The target is a phosphate ABC transporter substrate-binding protein from Aquabacterium sp.

Target sequence: MIKNLQFKAMALTLAWATLVPDSQADVVVVASAKSDVSTLTQKQVTDLFLGKIRAFPNGNPAITAIIESGPLRDEFLSMVLDKTDSQARSTWSRLVFTGTGNAPKEVKDSTETKKLIAHNPNIVGVIDKSALDASVKVIFAP

Starting minibinder: SEEEERELLAMVEEQVRKARAAGIKENFVKDFEDAVLEEDGRKEFKKGMREALARPDLSPLKRRLARQIIAILDRADEIAAAQ

Co-folded model of the target and the binder:
């Protein structure tokens, strides 16, 4: 429709995505190993990432980080948040527009997510289970 | 038509200028521009703006912006449906 070439390119990309088998990546939600945050329920993770709450149960502020694209992001959105990409982005855009919250920080991959957490232990991020190391601890696994 | 698409683009560009002048963050602007491009994006973005309008504490400026955004996305739907 608008810029018909861009729409056609996007549709072709989506068609290719539907031919890819289910990702073998296992998402985990992590915090700094130095944090005293305990494990969270799926509802608490969902509420944090959708902006309904802004602190961990212990009262410490939480800053969410999410993978910017790819199968790890899609798996987290669908399996953990129960949202499509459009639904999640709409929720975050509304929070930004109304001034009632922030969108998650968008991060390129699990390695960058761990680096971000190392610099700010209030960050809760999403990584591939295979990227786990001593710098982070799992606070939720679907 | 090409003329209708050109007019829609002009409406989007003007709305982006208004949002920036109001201090609205760039990630919102990018999400709006992306949402115009596909049916699901337009549907969900309009839903978010309607939810914003349901808040009693939304400023008059932001109420006007939200209504204008919905109208632009409705217009985009009309143009897409005519194709």
């Amino acid at each position: 429709m608008i810029k018909n070439l861009q729409f056609k390119a996007m549709a072709l990309t989506l068609a290719w995505a539907t031919l890819v088998p289910d990702s073998q990546a296992d998402v985990v939600v992590v915090a700094s190993a130095k944090s005293d945050v305990s494990t969270l329920t799926q509802k608490q993770v969902t509420d944090l990432f959708l902006g309904k709450i802004r602190a961990f149960p212990n009262g410490n502020p939480a800053i969410t980080a999410i993978i910017e694209s790819g199968p790890l992001r899609d798996e987290f959105l669908s399996m953990v948040l129960d949202k499509t990409d459009s639904q999640a982005r709409s929720t975050w855009s509304r929070l930004v527009f109304t001034g009632t919250g922030n969108a998650p920080k968008e991060v390129k991959d699990s390695t960058e997510t761990k680096k971000l957490i190392a610099h700010n232990p209030n960050i809760v991020g999403v990584i591939d289970k295979s990227a786990l190391d001593a710098s982070v601890k799992v606070i939720f696994a679907p | 038509s090409e003329e209708e698409e050109r007019e829609l683009l002009a409406m989007v560009e003007e709305q982006v200028r208004k949002a920036r002048a109001a201090g609205i963050k760039e990630n919102f602007v990018k999400d709006f521009e992306d949402a115009v491009l596909e049916e699901d994006g337009r549907k969900e973005f309009k839903k978010g703006m309607r939810e914003a309008l349901a808040r009693p504490d939304l400023s008059p400026l932001k109420r006007r912006l939200a209504r204008q955004i919905i109208a632009i996305l409705d217009r985009a739907d009309e143009i897409a449906a005519a194709q």

All structures and changes in binding described here are computed predictions, and none has been measured.

## Trial 1: L8Q, I24M, E38L, A76L

Together, L8Q, I24M, E38L and A76L are expected to hurt binding badly. In the starting design, the binder's Leu8 rests against the target's Ile2 and its Ile24 against the target's Phe97, while positions 38 and 76 make no lasting contact. The variant cannot be placed reliably on the target. Disturbing those hydrophobic contacts may be responsible, but no edit can be singled out. The starting sequence remains the working design.

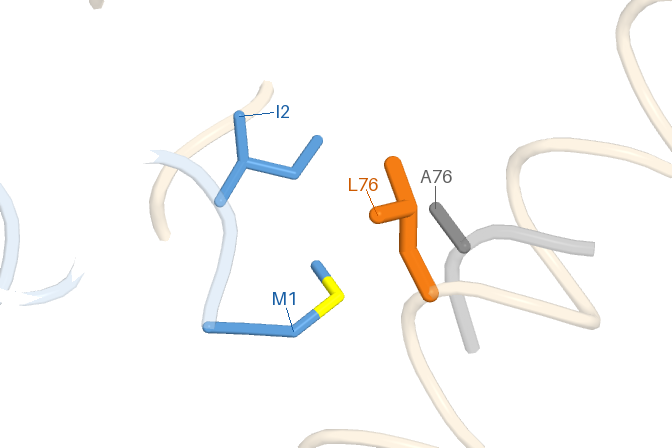
A76L overlaid on the earlier pose near the target's Met1 and Ile2, with the old side chain gray, the new one orange and target residues blue. Here and below, any dashes link polar atoms that lie close in one sampled model; the text counts only contacts that most of the models share.

## Trial 2: E38R

E38R is expected to help. The binder's Glu38 sits in a loop with no stable partner, whereas Arg38 hydrogen-bonds to the target's Ser86. Arginine is long and can donate hydrogen bonds, which probably lets it reach the serine hydroxyl. The binder's Asp31 also gains packing against its salt-bridge partner, the target's Arg89. E38R enters the working design.

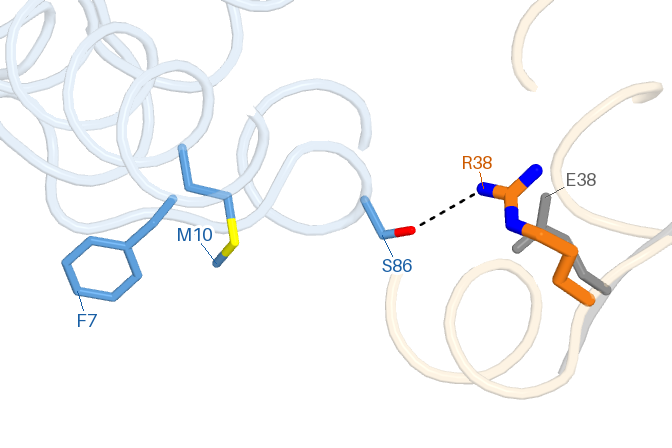
E38R with the target's Phe7, Met10 and Ser86.

## Trial 3: F28H, D40M, A66W, I69A

The combination of F28H, D40M, A66W and I69A is expected to hurt greatly and is discarded. The binder's Phe28, in helix 2, and Ala66, in helix 4, both lie against the target's Phe97, which binder Ile69 grazes. Binder Asp40 hydrogen-bonds to the target's Ser86. No trustworthy pose emerges after the edits. A more polar ring at 28 and a much larger residue at 66 could spoil the fit around the target's phenylalanine, and methionine is a poor substitute for aspartate's hydrogen bond.

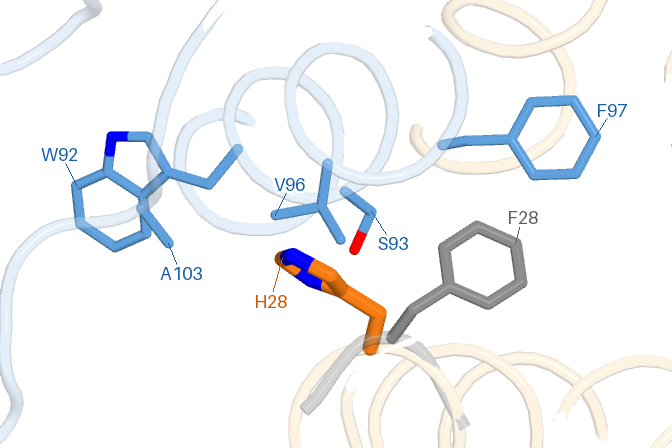
F28H overlaid on the earlier pose, with the target's Ser93, Val96 and Phe97.

## Trial 4: E44Q, L58K

E44Q with L58K is expected to hurt severely, so the working design is unchanged. The binder's Glu44, in helix 3, packs against the target's Ser86 and Gln87, and its loop residue Leu58 against the target's Phe97 and Thr98. The variant has no dependable pose. Putting a charged lysine into a largely nonpolar contact is a plausible cause, though the loss of charge at 44 may also matter.

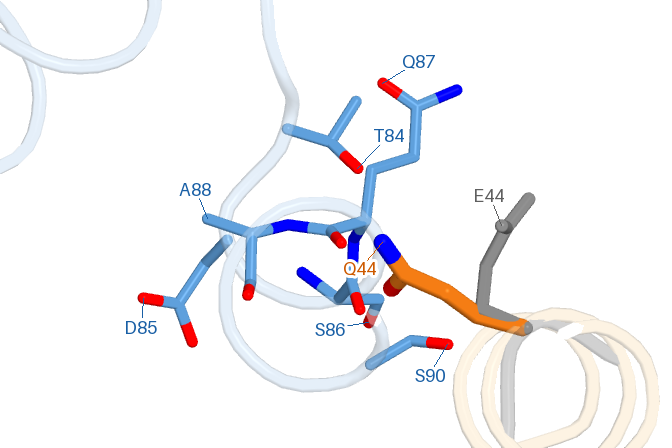
E44Q overlaid on the earlier pose, with the target's Ser86, Gln87 and Ser90.

## Trial 5: L37P, G41H

L37P and G41H are expected to help. Glycine has no side chain, and the binder's Gly41 in helix 3 only brushes the target's Ser86. His41 packs against that serine and hydrogen-bonds to it, apparently filling unused space with a suitably polar ring. Binder position 37 has no steady contact as either leucine or proline, but proline could contribute by stiffening the loop. Both edits join the working design.

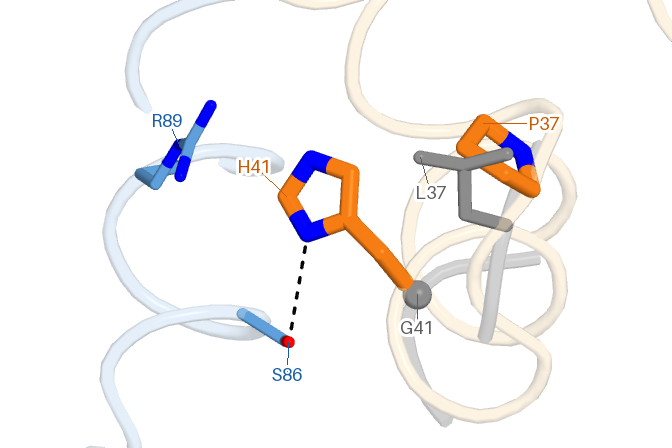
G41H and L37P with the target's Ser86 and Arg89.

## Trial 6: G48E

G48E is expected to make little difference. The binder's Gly48, in helix 3, hardly reaches the target. Glu48 packs against the target's Ser90, Thr91 and Arg94, with a hydrogen bond to the threonine and a salt bridge to the arginine. However, binder Glu51 loses its own bridge to that arginine, and binder His41 loses its bond to the target's Ser86. The backbone bond to the target's Ser90 passes from binder Glu44 to Phe45. The new contacts seem to replace old ones without a net gain, and the edit is not kept here.

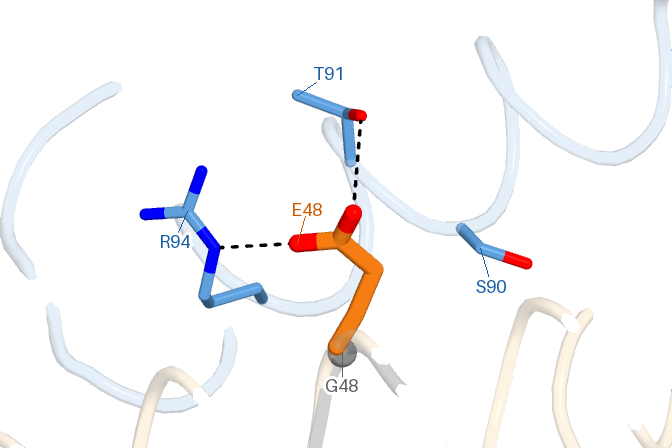
G48E with the target's Ser90, Thr91 and Arg94.

## Trial 7: A19L, N27S, G48E, R55D

When G48E comes with A19L, N27S and R55D, the set is expected to help. Binder Glu48 makes the same contacts as before, again at the expense of Glu51's salt bridge. The binder's Leu19 now just reaches the target's Phe97, Ser27 loosens the contact asparagine had with the target's Val96, and Asp55 gives up arginine's packing on the target's Thr98. Elsewhere, binder His41 gains a hydrogen bond to the target's Ser90, and binder Asp31 packs against the target's Ser93.

Since G48E alone was neutral, the gain appears to need at least one of its companions, though the contacts do not reveal which. All four edits are carried forward.

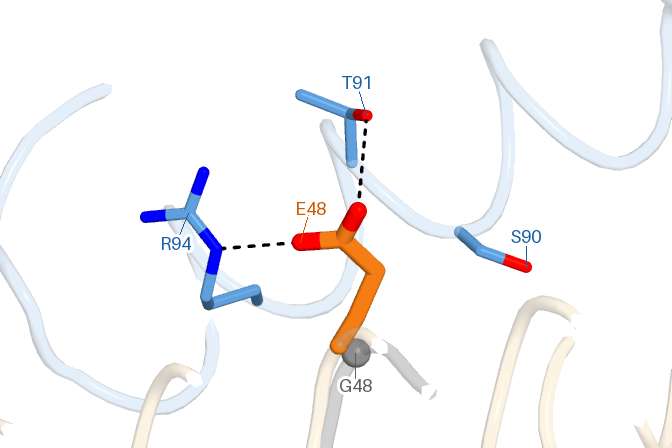
G48E with the target's Ser90, Thr91 and Arg94.

## Trial 8: K25F

K25F is expected to hurt a great deal and is dropped. The binder's Lys25, in a loop, packs against the target's Val96. Phenylalanine might seem a natural partner for valine, but the binder shifts and Phe25 only skims the target's Leu14. Binder Asp31 and Asp34 both lose their salt bridges to the target's Arg89. The rigid ring may not fit where the flexible lysine lay.

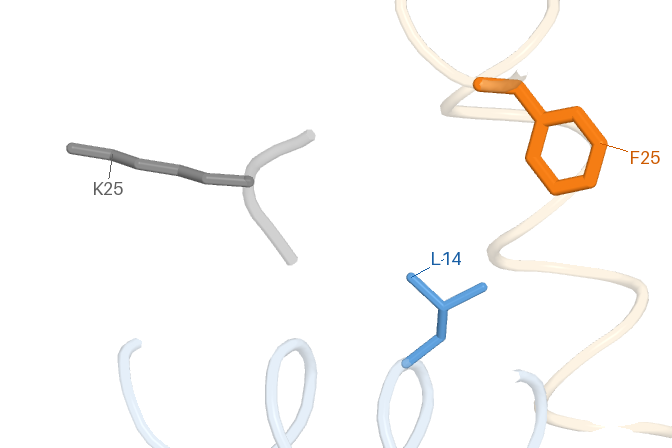
K25F near the target's Leu14, with the old binder overlaid on the new pose.

## Trial 9: E48Q, E51Q

E48Q and E51Q together are expected to hurt. Glutamine has nearly the shape of glutamate, and both binder positions keep their packing on the target's Arg94. At 48, however, the salt bridge becomes a neutral hydrogen bond, and binder His41 also loses contacts with the target's Arg89 and Ser90. This suggests that negative charge near the target's Arg94 matters beyond shape. The working design keeps both glutamates.

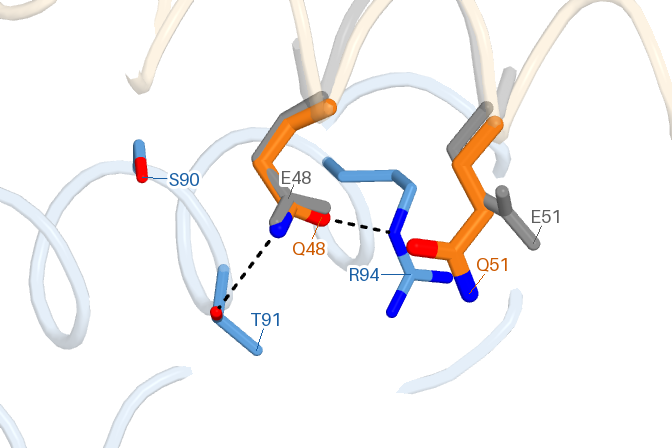
E48Q and E51Q with the target's Ser90, Thr91 and Arg94.

## Trial 10: D31F

D31F is expected to hurt, and is not adopted. The binder's Asp31, in helix 2, forms a salt bridge with the target's Arg89 and a hydrogen bond with its Ser93. Phe31 packs more widely, against the target's Arg89, Trp92, Ser93 and Ala103, but can make neither bond. Binder Asp40 also loses its bond to the target's Ser86. Extra surface contact apparently does not repay the lost polar pairing.

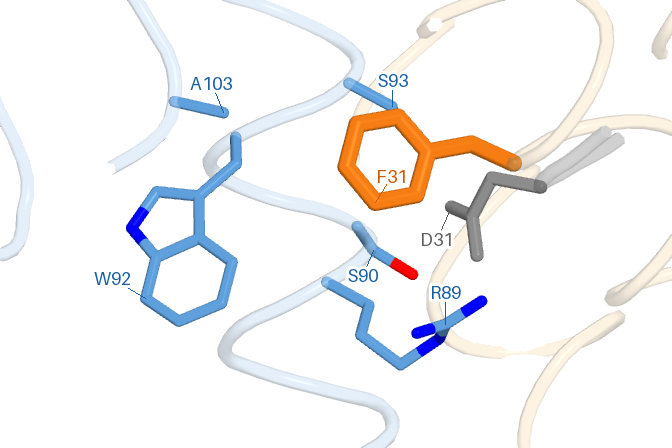
D31F with the target's Arg89, Trp92, Ser93 and Ala103.

## Trial 11: L58V, L65Y

A large setback follows from L58V and L65Y, which are expected to hurt binding and are left out. Binder Leu58 by now only grazes the target's Phe97 and Thr98, and Val58 packs against the threonine alone. Binder Tyr65, in helix 4, touches the target's Phe97 just as leucine did. Such modest contact changes do not explain the size of the loss, though tyrosine's bulk and hydroxyl could strain the surrounding packing.

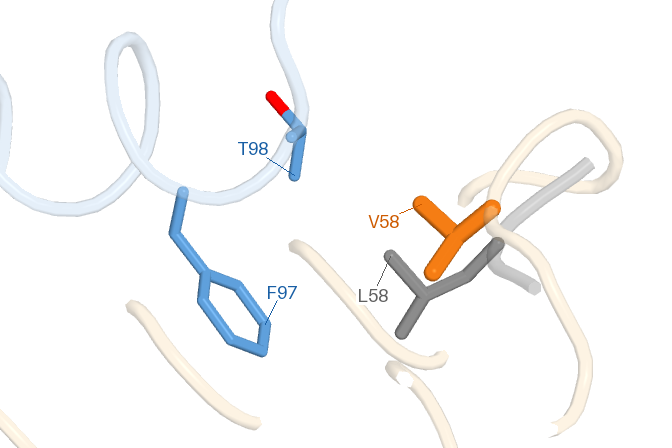
L58V with the target's Phe97 and Thr98.

## Trial 12: L19M, M49F, E51I, A52H

L19M, M49F, E51I and A52H are expected to hurt sharply, and none is retained. In helix 3, the binder's Met49 and Ala52 lie against the target's Phe97, and Glu51 and Ala52 against the target's Arg94. Binder Leu19 is peripheral. The variant's position on the target is too uncertain to show new contacts. Rings at both 49 and 52 may crowd the space that the target's phenylalanine occupies.

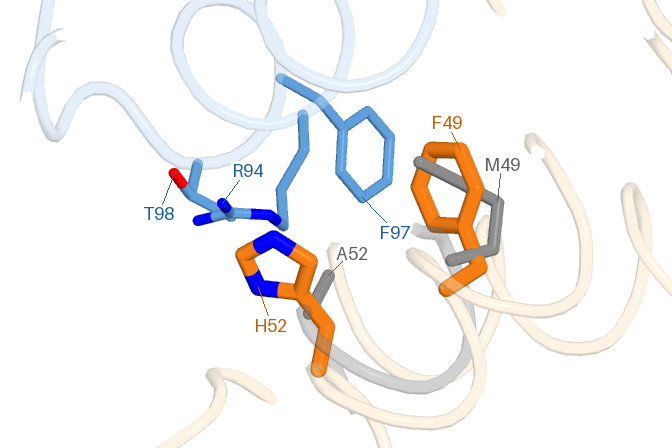
A52H and M49F overlaid on the earlier pose, with the target's Arg94, Phe97 and Thr98.

## Trial 13: K25R, D40R, H41S, L65I

K25R, D40R, H41S and L65I are expected to hurt considerably, leaving the working design as it is. The binder's Arg25 and Ile65 preserve the contacts with the target's Val96 and Phe97, respectively. The visible losses lie mainly in helix 3. Binder Arg40 lacks aspartate's hydrogen bond to the target's Ser86, and the short Ser41 gives up histidine's packing and its bond to the target's Ser90. These losses are the likeliest cause, although the conservative edits are not cleared.

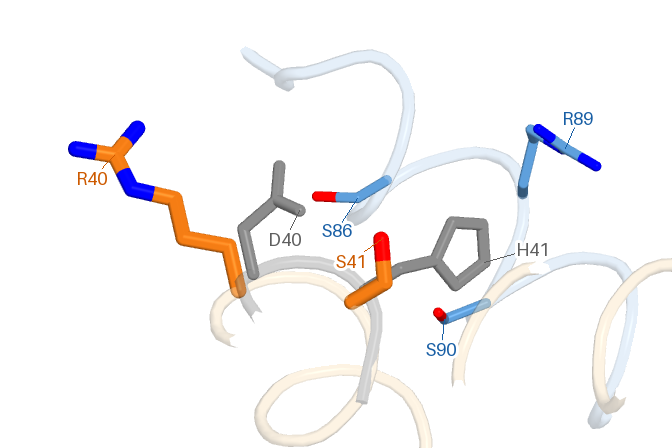
H41S and D40R with the target's Ser86, Arg89 and Ser90.

## Trial 14: D31N, E44G, F45L, L65M

The set D31N, E44G, F45L and L65M is expected to hurt heavily and is rejected. Binder Asn31 keeps the hydrogen bond to the target's Ser93, but neither it nor binder Asp34 now forms a salt bridge with the target's Arg89. The smaller Gly44 and Leu45 of the binder merely brush the target's Ser90, losing their predecessors' packing on the target's Ser86, Gln87 and Ser93. Binder Met65 still meets the target's Phe97. Lost charge and lost bulk probably both contribute.

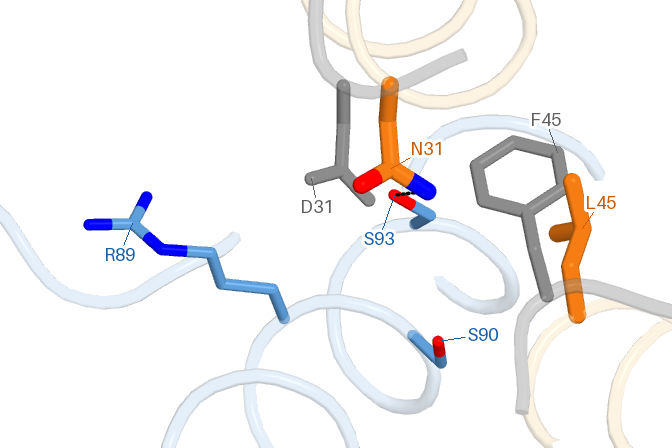
D31N and F45L with the target's Arg89, Ser90 and Ser93.

## Trial 15: S27Q, A52T

S27Q and A52T are expected to hurt by a wide margin and are set aside. Binder Gln27 only skims the target's Val96 and Ala103. Binder Thr52 keeps alanine's contact with the target's Phe97 but loses the one with Arg94. Farther away, binder Asp31 and Asp34 lose their bridges to the target's Arg89. A branched side chain at the seemingly tight position 52 could unsettle the interface, but its effect cannot be separated from that of S27Q.

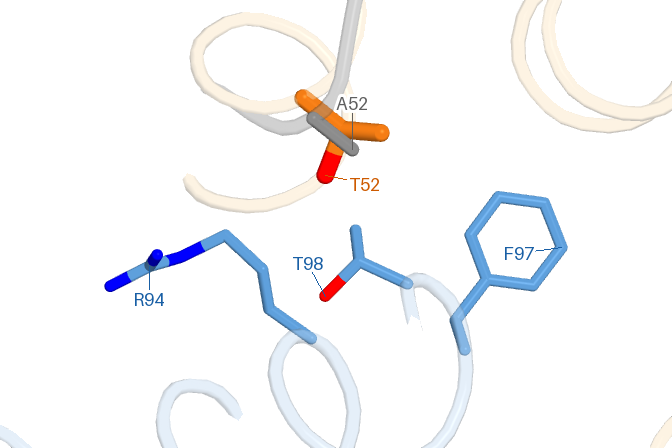
A52T with the target's Arg94, Phe97 and Thr98.

## Trial 16: S27I, F28Y

S27I paired with F28Y is expected to hurt greatly, and neither is kept. Binder Ser27 lies at the edge of the target's Val96, while binder Phe28 packs against the target's Ser93 and Phe97. No reliable pose is found for the variant. As with histidine earlier, a polar group at 28 may suit this contact poorly, though the bulkier Ile27 could also interfere.

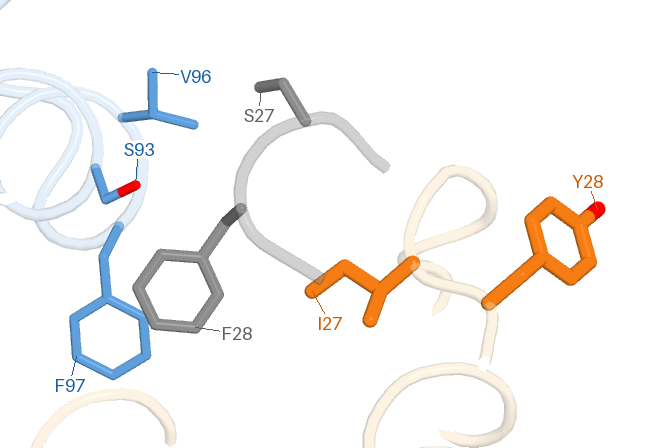
F28Y and S27I overlaid on the earlier pose, with the target's Ser93, Val96 and Phe97.

## Trial 17: F28L, R38M, E44P, E51R

F28L, R38M, E44P and E51R are expected to hurt, so the working design stands. The binder's Leu28 and Pro44 retain their predecessors' packing partners. Binder Met38 loses arginine's hydrogen bond to the target's Ser86, and binder Arg51 puts positive charge beside the target's Arg94. Either change could weaken predicted binding. The survival of a pose with leucine fits the idea that binder position 28 prefers a nonpolar side chain.

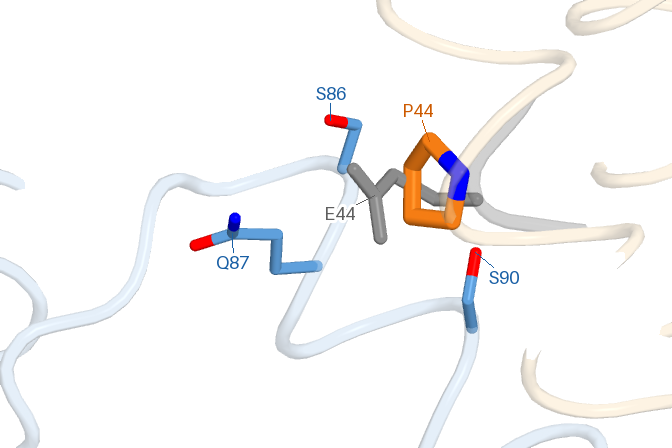
E44P with the target's Ser86, Gln87 and Ser90.

## Trial 18: F45G, E51K, A52G, L58I

F45G, E51K, A52G and L58I are expected to hurt severely and are not taken up. Glycines remove the binder's Phe45 ring from the target's Ser93 and its Ala52 methyl from the target's Arg94 and Phe97, and may also destabilize helix 3. Binder Lys51 adds positive charge at a position facing that arginine, while Ile58 alters a marginal contact. The variant has no credible pose, so these explanations remain tentative.

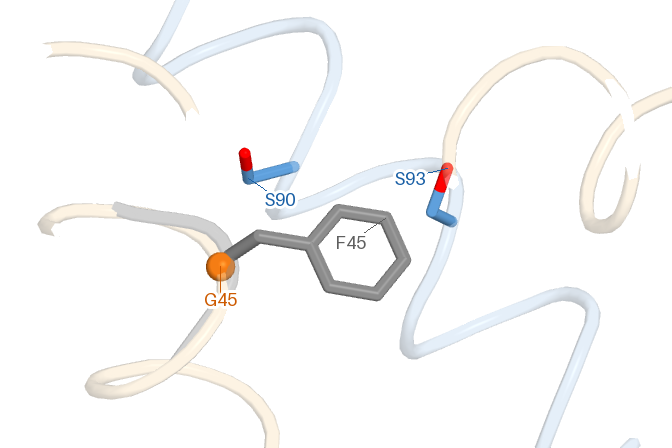
F45G overlaid on the earlier pose, with the target's Ser90 and Ser93.

## The resulting design

The best design is the one reached in trial 7, carrying A19L, N27S, L37P, E38R, G41H, G48E and R55D. It is predicted to bind far better than the starting design, with a confidently modelled interface.

Final sequence: SEEEERELLAMVEEQVRKLRAAGIKESFVKDFEDAVPREDHRKEFKKEMREALADPDLSPLKRRLARQIIAILDRADEIAAAQ

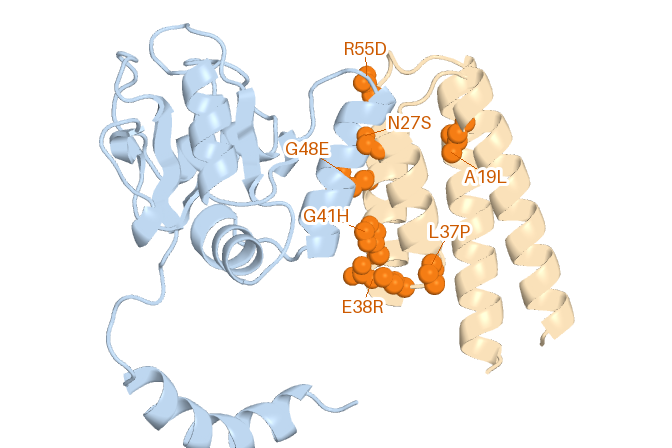
The whole final complex, with the target pale blue, the binder pale orange and side chains that differ from the start as orange spheres.

## What this target wants

The predictions favor a binder that covers the target's helical stretch from Ser86 to Thr98. At one end, the target's Phe97 takes a largely hydrophobic surround from binder Ile24, Phe28, Met49, Ala52, Leu65 and Ala66, with Lys62 bonding to its backbone. Keeping 28 nonpolar and 52 and 66 small looks safest, although these positions were only changed alongside others.

The target's arginines favor acidic partners: binder Asp31 and Asp34 for Arg89, and Glu48 for Arg94, with Glu51 alongside. The target's Ser86 and Ser90 favor polar side chains able to reach them, supplied by binder Arg38, Asp40 and His41. Binder Glu44 and Phe45 provide packing along the same helix.

The predictions argue against phenylalanine at binder positions 25 and 31, and against neutralizing the acids that face the arginines. More tentatively, they disfavor positive charge at 51, smaller side chains at 41, 44 and 45, and added bulk or polarity around the target's Phe97.